# Side-chain choices in a minibinder for a Selenomonas VRR-NUC protein

The target, a VRR-NUC domain-containing protein from Selenomonas: MKKSEHDIQNEIRVAIGAKQTATLFRANVGEAWTGICRRMNWIPDRVVIDGARRFQSGLPVGFPDLFGFRTIEVTPEMIGKKIAVFVFLEVKKPGGRTSKAQKEMHAFLQSAGAIGGVARSAEEAAALLQRL

The starting binder, 94 residues long: SREEKRELLLRILINLLAVMAEHASGQEVDETTVSIVEETKEAVKLEIIVIGKEIVKFKATIKKAKDEGFEGISLRSEDGKNEFAALVFMKVPS

Predicted starting complex, target first:
């Protein structure tokens, strides 16, 4: 039976987590509110958000399926510091195509200092994330 | 425009912090809310509220870099049990 893109994504998350290569999250699918948050002290377990408006919870069109960070040990010049490098993965089945929006988003992220790309297997994902 | 690219990077970092808070809350999440509490030249300060079986509150900071990019993130739960901070260098692309 042919693996689905979701199955490949799960394999990647398990493999990367097991090797502690990076910390990965699925791109956010929920809605959120933005504004100034106030807690109503007289109503327990309730939160009031002043100026609340719908936070467009979806990341932009073309955003990769997985994103997060990889921690690296820094050079001697930066002794005692850890650097997190933003990472991303777009998961595809073998032969799957990257849309124009995805290509543009990946280039944007890479230009901003992120590492990542398209992965079709856990092995490919690991190789992409270790290119530091 | 450069301002649009910076706003996109900020939105991406906010979403990263939100999902990190969801993970750190240790529960199945029903809803997450994010509020910008304060923005200065040095930082964007956030409150992230994760709603599931329990309500868990986090404080988060995105440190701004001199070049309009970003140089760090931090996340701390209100109860102090979860804390993360790292140098994260992201620049606004040309």
């Amino acid at each position: 039976m042919k693996k689905s893109e979701h199955d490949i994504q799960n394999e990647i998350r398990v493999a990367i987590g097991a090797k502690q290569t990076a910390t990965l999250f699925r791109a956010n699918v929920g809605e959120a509110w933005t504004g100034i948050c106030r807690r109503m002290n007289w109503i327990p377990d309730r939160v009031v958000i002043d100026g609340a408006r719908r936070f467009q919870s979806g990341l932009p069109v073309g955003f990769p399926d997985l994103f997060g960070f990889r921690t690296i040990e820094v050079t001697p010049e930066m002794i005692g510091k850890k650097i997190a490098v933003f990472v991303f993965l777009e998961v595809k089945k073998p032969g799957g195509r990257t849309s124009k929006a995805q290509k543009e988003m990946h280039a944007f992220l890479q230009s901003a200092g992120a590492i990542g790309g398209v992965a079709r297997s856990a092995e490919e994902a690991a190789a992409l994330l270790q290119r530091l | 425009s450069r301002e649009e690219k910076r706003e996109l990077l900020l939105r991406i970092l906010i979403n990263l912090l939100a999902v990190m808070a969801e993970h750190a809350s240790g529960q199945e999440v029903d809803e997450t809310t994010v509020s910008i509490v304060e923005e200065t030249k040095e930082a964007v300060k956030l409150e992230i509220i994760v709603i599931g079986k329990e309500i868990v509150k986090f404080k988060a900071t995105i440190k701004k870099a001199k070049d309009e990019g970003f140089e760090g993130i931090s996340l701390r739960s209100e109860d102090g049990k979860n804390e993360f901070a790292a140098l994260v260098f992201m620049k606004v692309p040309s």

The site is largely hydrophobic and rich in phenylalanine. The binder's first helix lies across target Phe25, Phe63, Phe67, Phe86 and Phe108. Its fifth strand and the following loop run alongside, making backbone hydrogen bonds with target Ala84 and Ala112.

Nothing here is measured in a lab: structures and outcomes are all computed. Each design is built from and compared with the current lead, initially the starting binder.

## 1. I12L+K91L

The I12L+K91L variant is predicted to bind the target far worse. In the lead, binder Ile12 sits against target Phe63 and Phe86, while binder Lys91 pairs its backbone with target Ala112. The variant has no reliable placement. Leucine's different branching may fit the rings poorly, but either substitution could be responsible.

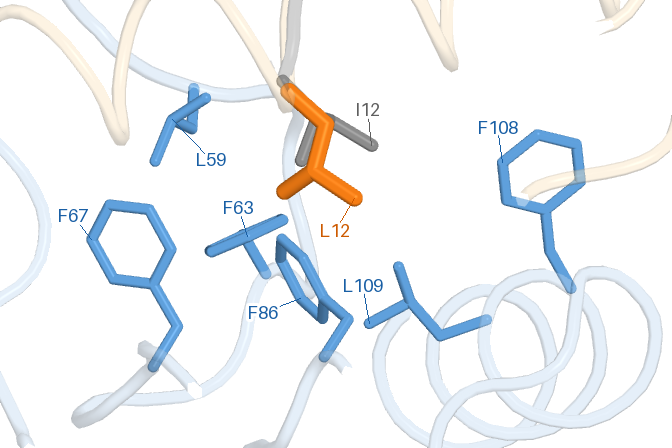
I12L overlaid on the lead's pose near target Phe63, Phe86 and Phe108, with the old side chain gray, the new one orange and target residues blue. Dashes in these pictures mark polar contacts in a single prediction; the discussion ignores those that don't recur across predictions.

## 2. I14M+V34R

With I14M+V34R included, the binder is expected to fall far short of the current lead. Beforehand, binder Ile14 in helix 1 has no consistent target contact, and binder Val34 in strand 1 only grazes target Thr34. No dependable complex emerges afterward, and such sparse contacts do not explain the loss.

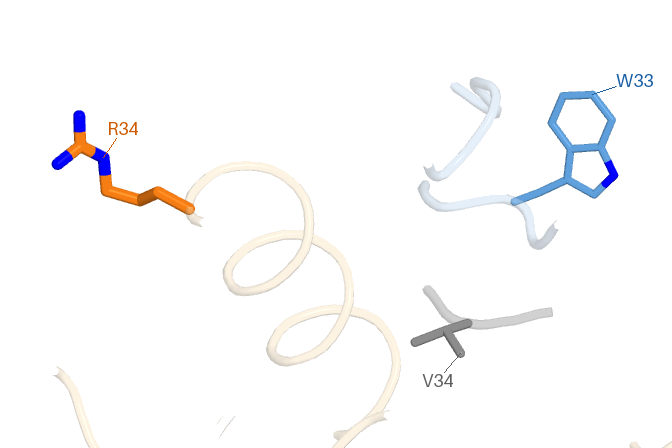
V34R overlaid on the lead's pose beside target Trp33.

## 3. F84N

For the F84N variant, predicted binding strength shrinks sharply. Binder Phe84, in strand 5, rests against target Phe69; with asparagine there, the binder's placement becomes uncertain. A small polar amide probably cannot replace the ring's broad hydrophobic surface.

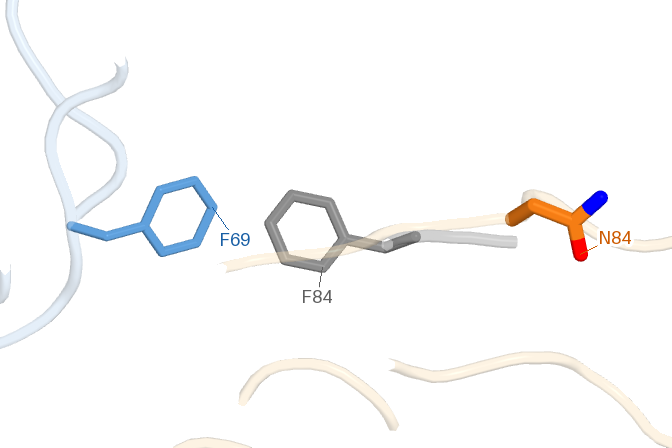
F84N overlaid on the lead's pose beside target Phe69.

## 4. L87P

The L87P variant is predicted to bind better and becomes the current lead. In strand 5, binder Pro87 gives up leucine's contact with target Lys81 but still touches target Ile83 and hydrogen-bonds to the backbone of target Ala84. Elsewhere, binder Ile14 now reaches target Phe55. Proline's carbonyl can still accept a hydrogen bond, and its ring may hold the backbone in a suitable shape.

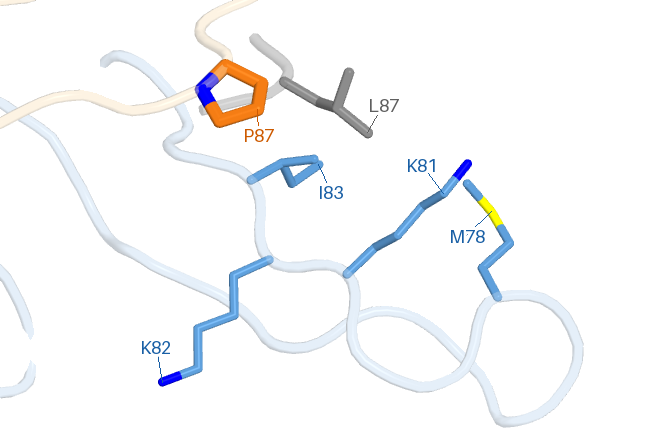
L87P beside target Lys81, Lys82 and Ile83.

## 5. V88M+M90L

With V88M+M90L included, the binder is expected to outbind the current lead by a wide margin, and both loop substitutions carry forward. Binder Val88 touches only target Ala84, whereas methionine also reaches target Phe69 and Phe86. Binder Leu90 keeps its predecessor's contacts with target Phe86 and Ala112. The pose shifts, and binder Ile36 meets target Cys37. Better filling at position 88 is a plausible cause, though this pair alone cannot establish it.

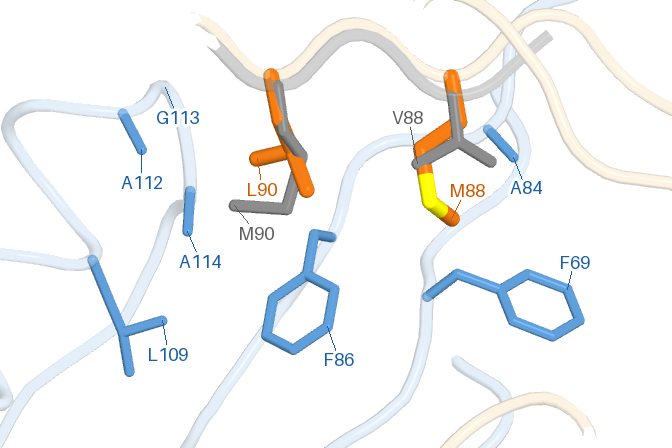
V88M and M90L among target Phe69, Ala84, Phe86 and Ala112.

## 6. V19K

For the V19K variant, predicted binding strength holds roughly steady, so the lead stays. In helix 1, binder Lys19 retains valine's contacts with target Phe25 and Phe67 and adds hydrogen bonds to target Asn28 and the backbone of target Arg26. Lysine's carbon chain may stand in for valine, while the cost of stripping water from its charge may cancel the new bonds.

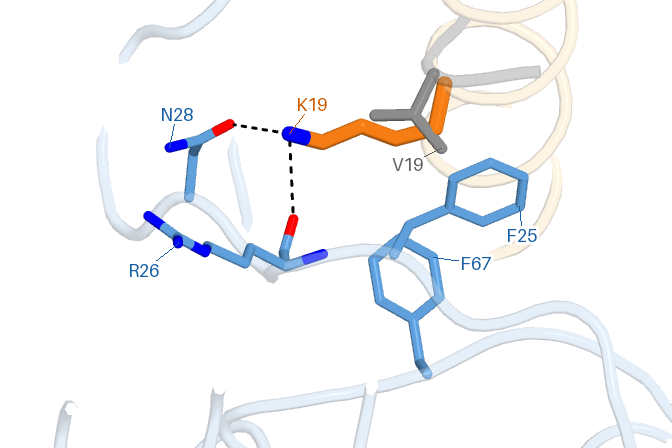
V19K among target Phe25, Arg26, Asn28 and Phe67.

## 7. V19K+L90M

The V19K+L90M variant is predicted to bind about as well as the lead and is not adopted. Binder Lys19 repeats its hydrogen bonds, and binder Met90 touches target Phe86 and Ala112 just as leucine does. Set beside design 6, this suggests that position 90 accepts either residue, pointing to Met88 as the main source of the gain in design 5.

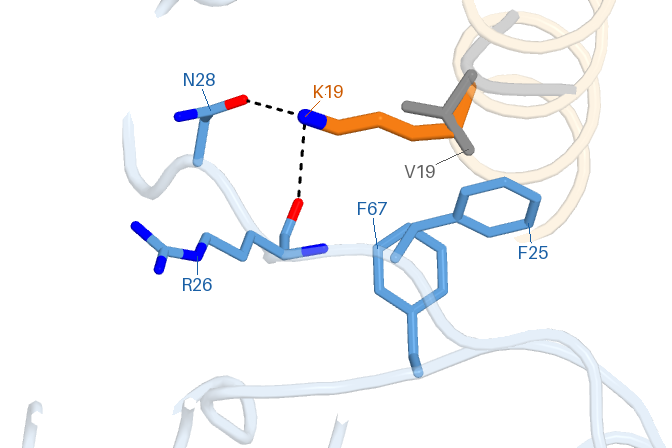
V19K in the double variant, near target Phe25, Arg26, Asn28 and Phe67.

## 8. I12T+P93S

With I12T+P93S included, the binder is expected to underperform the current lead badly. In the lead, binder Ile12 meets target Phe63 and Phe86, and binder Pro93 in the terminal loop covers target Phe108, Ser111 and Ala112. The variant cannot be positioned reliably. Both substitutions put hydroxyl groups at mostly nonpolar contacts, so either may hurt.

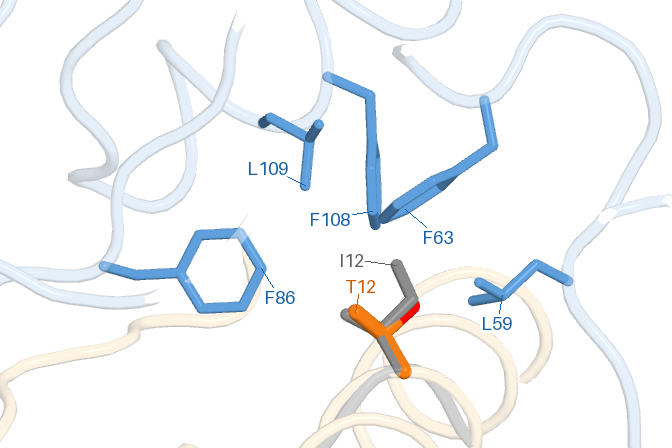
I12T overlaid on the lead's pose near target Phe63 and Phe86.

## 9. V37W+A86M

For the V37W+A86M variant, modelled binding strength persists, leaving the lead unchanged. Binder position 37, in strand 1, makes no lasting target contact with either side chain. In strand 5, binder Ala86 only brushes target Ala84, whereas methionine contacts target Thr71, Lys82, Ile83 and Ala84. The pose shifts, bringing binder Ile49 to target Val47 and parting binder Ile36 from target Cys37. More contact need not mean better predicted binding.

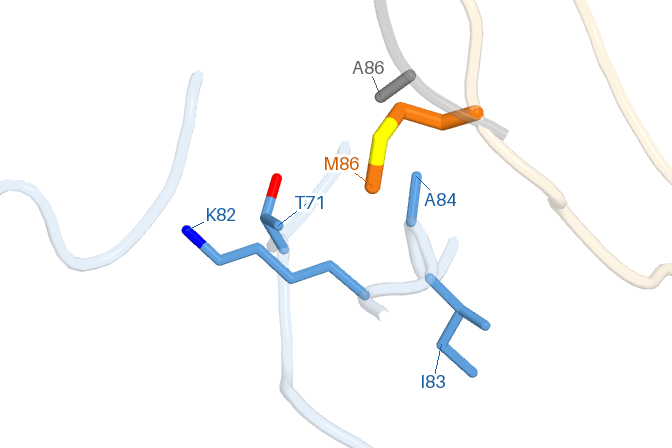
A86M beside target Thr71, Lys82, Ile83 and Ala84.

## 10. S35R+E47P

The S35R+E47P variant is predicted to bind far worse. In the lead, binder Ser35 in strand 1 skims target Ile36, and binder Glu47 in strand 2 has no stable target partner. The variant's bound arrangement is unresolved. Arginine might crowd the interface, or proline might disrupt the binder's sheet by removing a backbone hydrogen-bond donor.

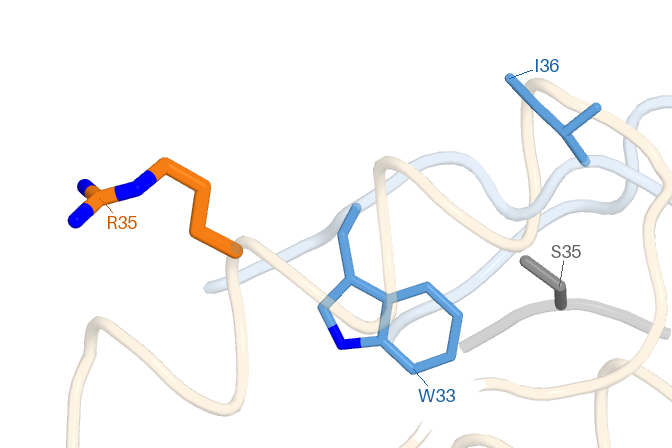
S35R overlaid on the lead's pose near target Trp33 and Ile36.

## 11. K5I+V19F

With K5I+V19F included, the binder is expected to trail far behind the current lead. Along helix 1, binder Lys5 lies against target Phe108, and binder Val19 against target Phe25 and Phe67. The variant yields no trustworthy pose. Position 19 tolerates flexible lysine, so a rigid ring may be harder to accommodate, but K5I could equally be at fault.

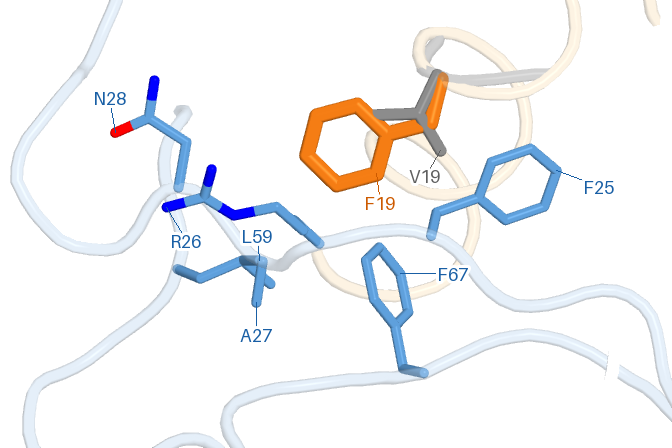
V19F overlaid on the lead's pose near target Phe25, Leu59 and Phe67.

## 12. V37A+L90K

For the V37A+L90K variant, computed binding strength drops steeply. Binder Val37 has no regular target contact in the lead, while binder Leu90 nestles against target Phe86 and Ala112. The new contacts cannot be assigned. Since leucine and methionine both suit position 90, burying a charge there is the likelier problem, although V37A could weaken the fold.

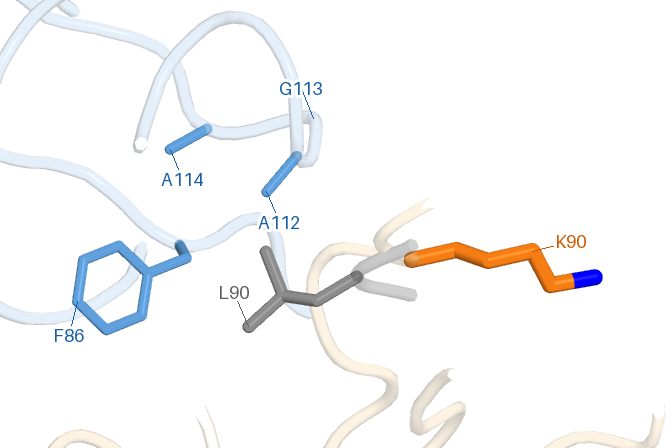
L90K overlaid on the lead's pose near target Phe86 and Ala112.

## 13. L8I+M88Y

The L8I+M88Y variant is predicted to bind much worse. In helix 1, binder Ile8 keeps leucine's contact with target Phe108 but loses target Pro60. Binder Tyr88 touches target Phe69, Ala84 and Phe86, as methionine does. The pose shifts, however, separating binder Leu16 from target Phe86 and binder Ile36 from target Cys37. Tyrosine's bulk or isoleucine's branching may unsettle the fit.

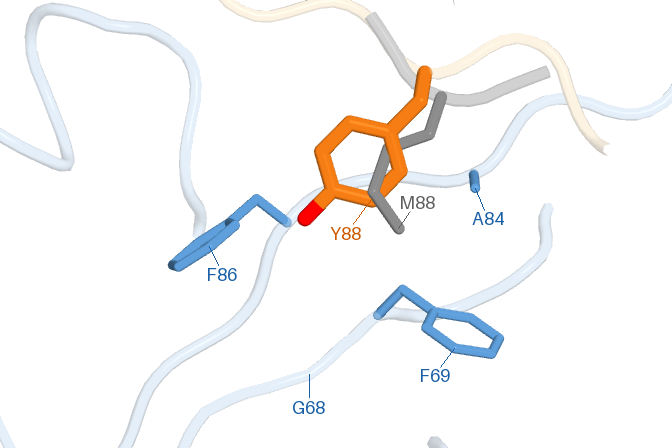
M88Y among target Phe69, Ala84 and Phe86.

## 14. E68G+F89P

With E68G+F89P included, the binder is expected to outbind the current lead, and it takes over. Binder position 68, in strand 4, has no persistent target contact before or after. In the loop, binder Phe89 lightly brushes target Ile83, Ala84 and Ala112, and proline brushes only the alanines. These contacts do not explain the gain. Proline may stiffen the loop, but neither substitution is tested alone.

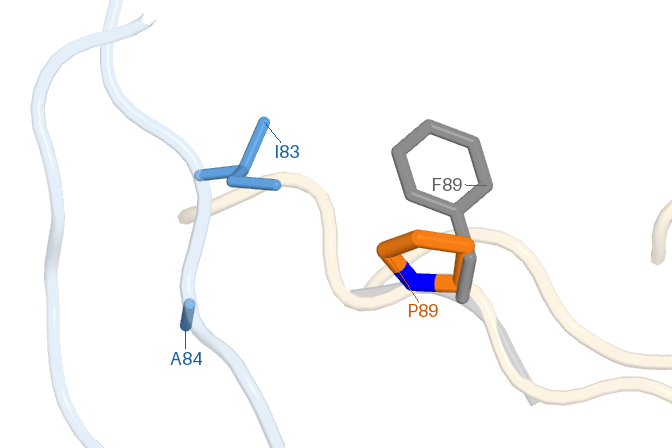
F89P beside target Ile83 and Ala84.

## 15. L9G+E39D

For the L9G+E39D variant, predicted binding strength shrinks greatly. In the lead, binder Leu9 presses against target Phe108 and Ala112, while binder Glu39 in strand 1 lacks a steady target partner. The variant finds no convincing placement. Glycine removes a hydrophobic side chain and tends to destabilize helices, making L9G the stronger suspect.

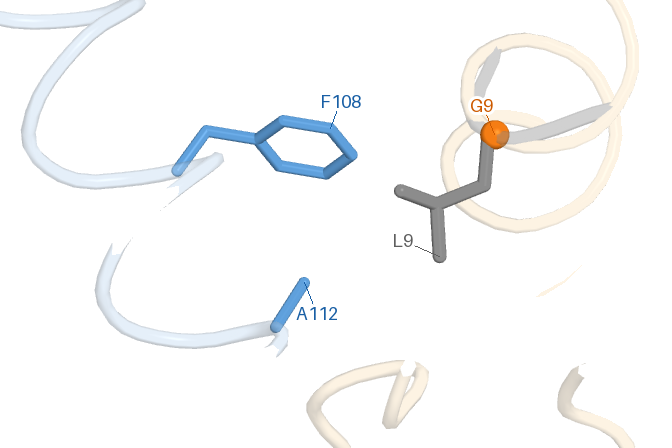
L9G overlaid on the lead's pose near target Phe108 and Ala112.

## 16. M88V+K91R

The M88V+K91R variant is predicted to bind worse. Binder Val88 retains target Ala84 but no longer reaches target Phe69 or Phe86. Binder Arg91 keeps the backbone bond to target Ala112, packs against it, and adds a hydrogen bond to the backbone of target Ser111. Meanwhile, binder Val34 and Ile36 lose their backbone bonds to target Ile36. The decline fits a role for Met88, though K91R may contribute.

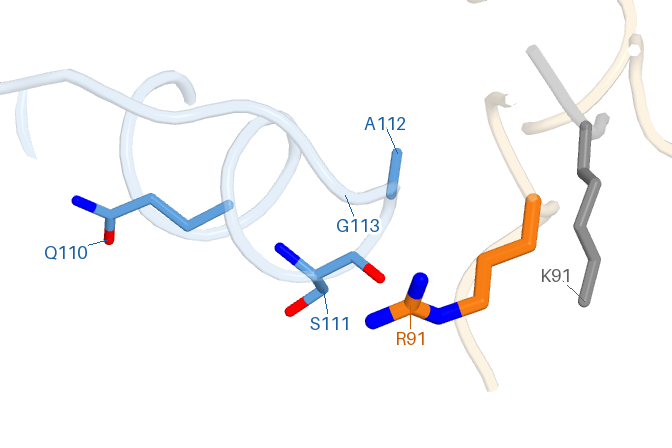
K91R beside target Gln110, Ser111 and Ala112.

## The best design

Design 14 ranks highest, carrying E68G+L87P+V88M+F89P+M90L, and is predicted to bind far better than the start.

Its sequence: SREEKRELLLRILINLLAVMAEHASGQEVDETTVSIVEETKEAVKLEIIVIGKEIVKFKATIKKAKDGGFEGISLRSEDGKNEFAAPMPLKVPS

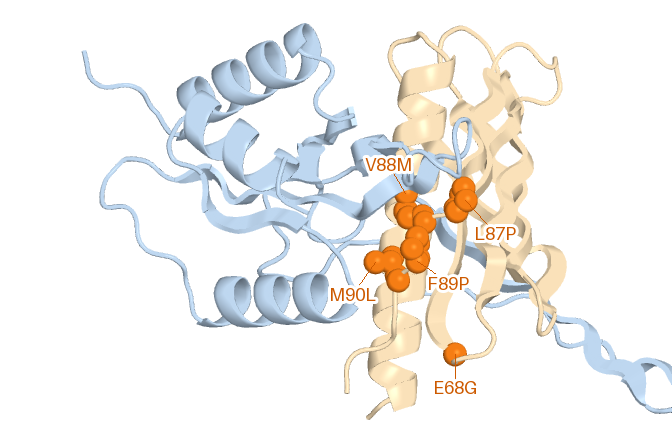
The whole final complex, with the target pale blue, the binder pale orange and side chains that differ from the start as orange spheres.

## What this target wants

The predictions favor a nonpolar helix face against the target's phenylalanines: binder Leu8, Leu9, Ile12, Leu16, Val19 and Met20, with lysine also tolerated at 19. In the final model, binder Ile14, Asn15 and Ala18 also meet target Trp33, and binder strand 1 pairs its backbone with target Thr34 and Ile36.

Toward the binder's C-terminus, they favor phenylalanine at 84, a long, flexible methionine at 88 reaching target Phe69 and Phe86, and leucine or methionine at 90. Proline suits 87 and, at least alongside E68G, 89. Binder residues 87 and 91 supply backbone bonds to target Ala84 and Ala112, and binder Pro93 rests on target Phe108.

The clearest substitution to avoid is a small polar residue in place of binder Phe84. Paired substitutions argue more tentatively against polar side chains at binder positions 12, 90 and 93, glycine at 9, altered branching at 8 and 12, aromatic rings at 19 and 88, and arginine or proline at the positions tried in strands 1 and 2. Overall, the predictions favor well-fitted hydrophobic side chains over simply adding contacts or hydrogen bonds.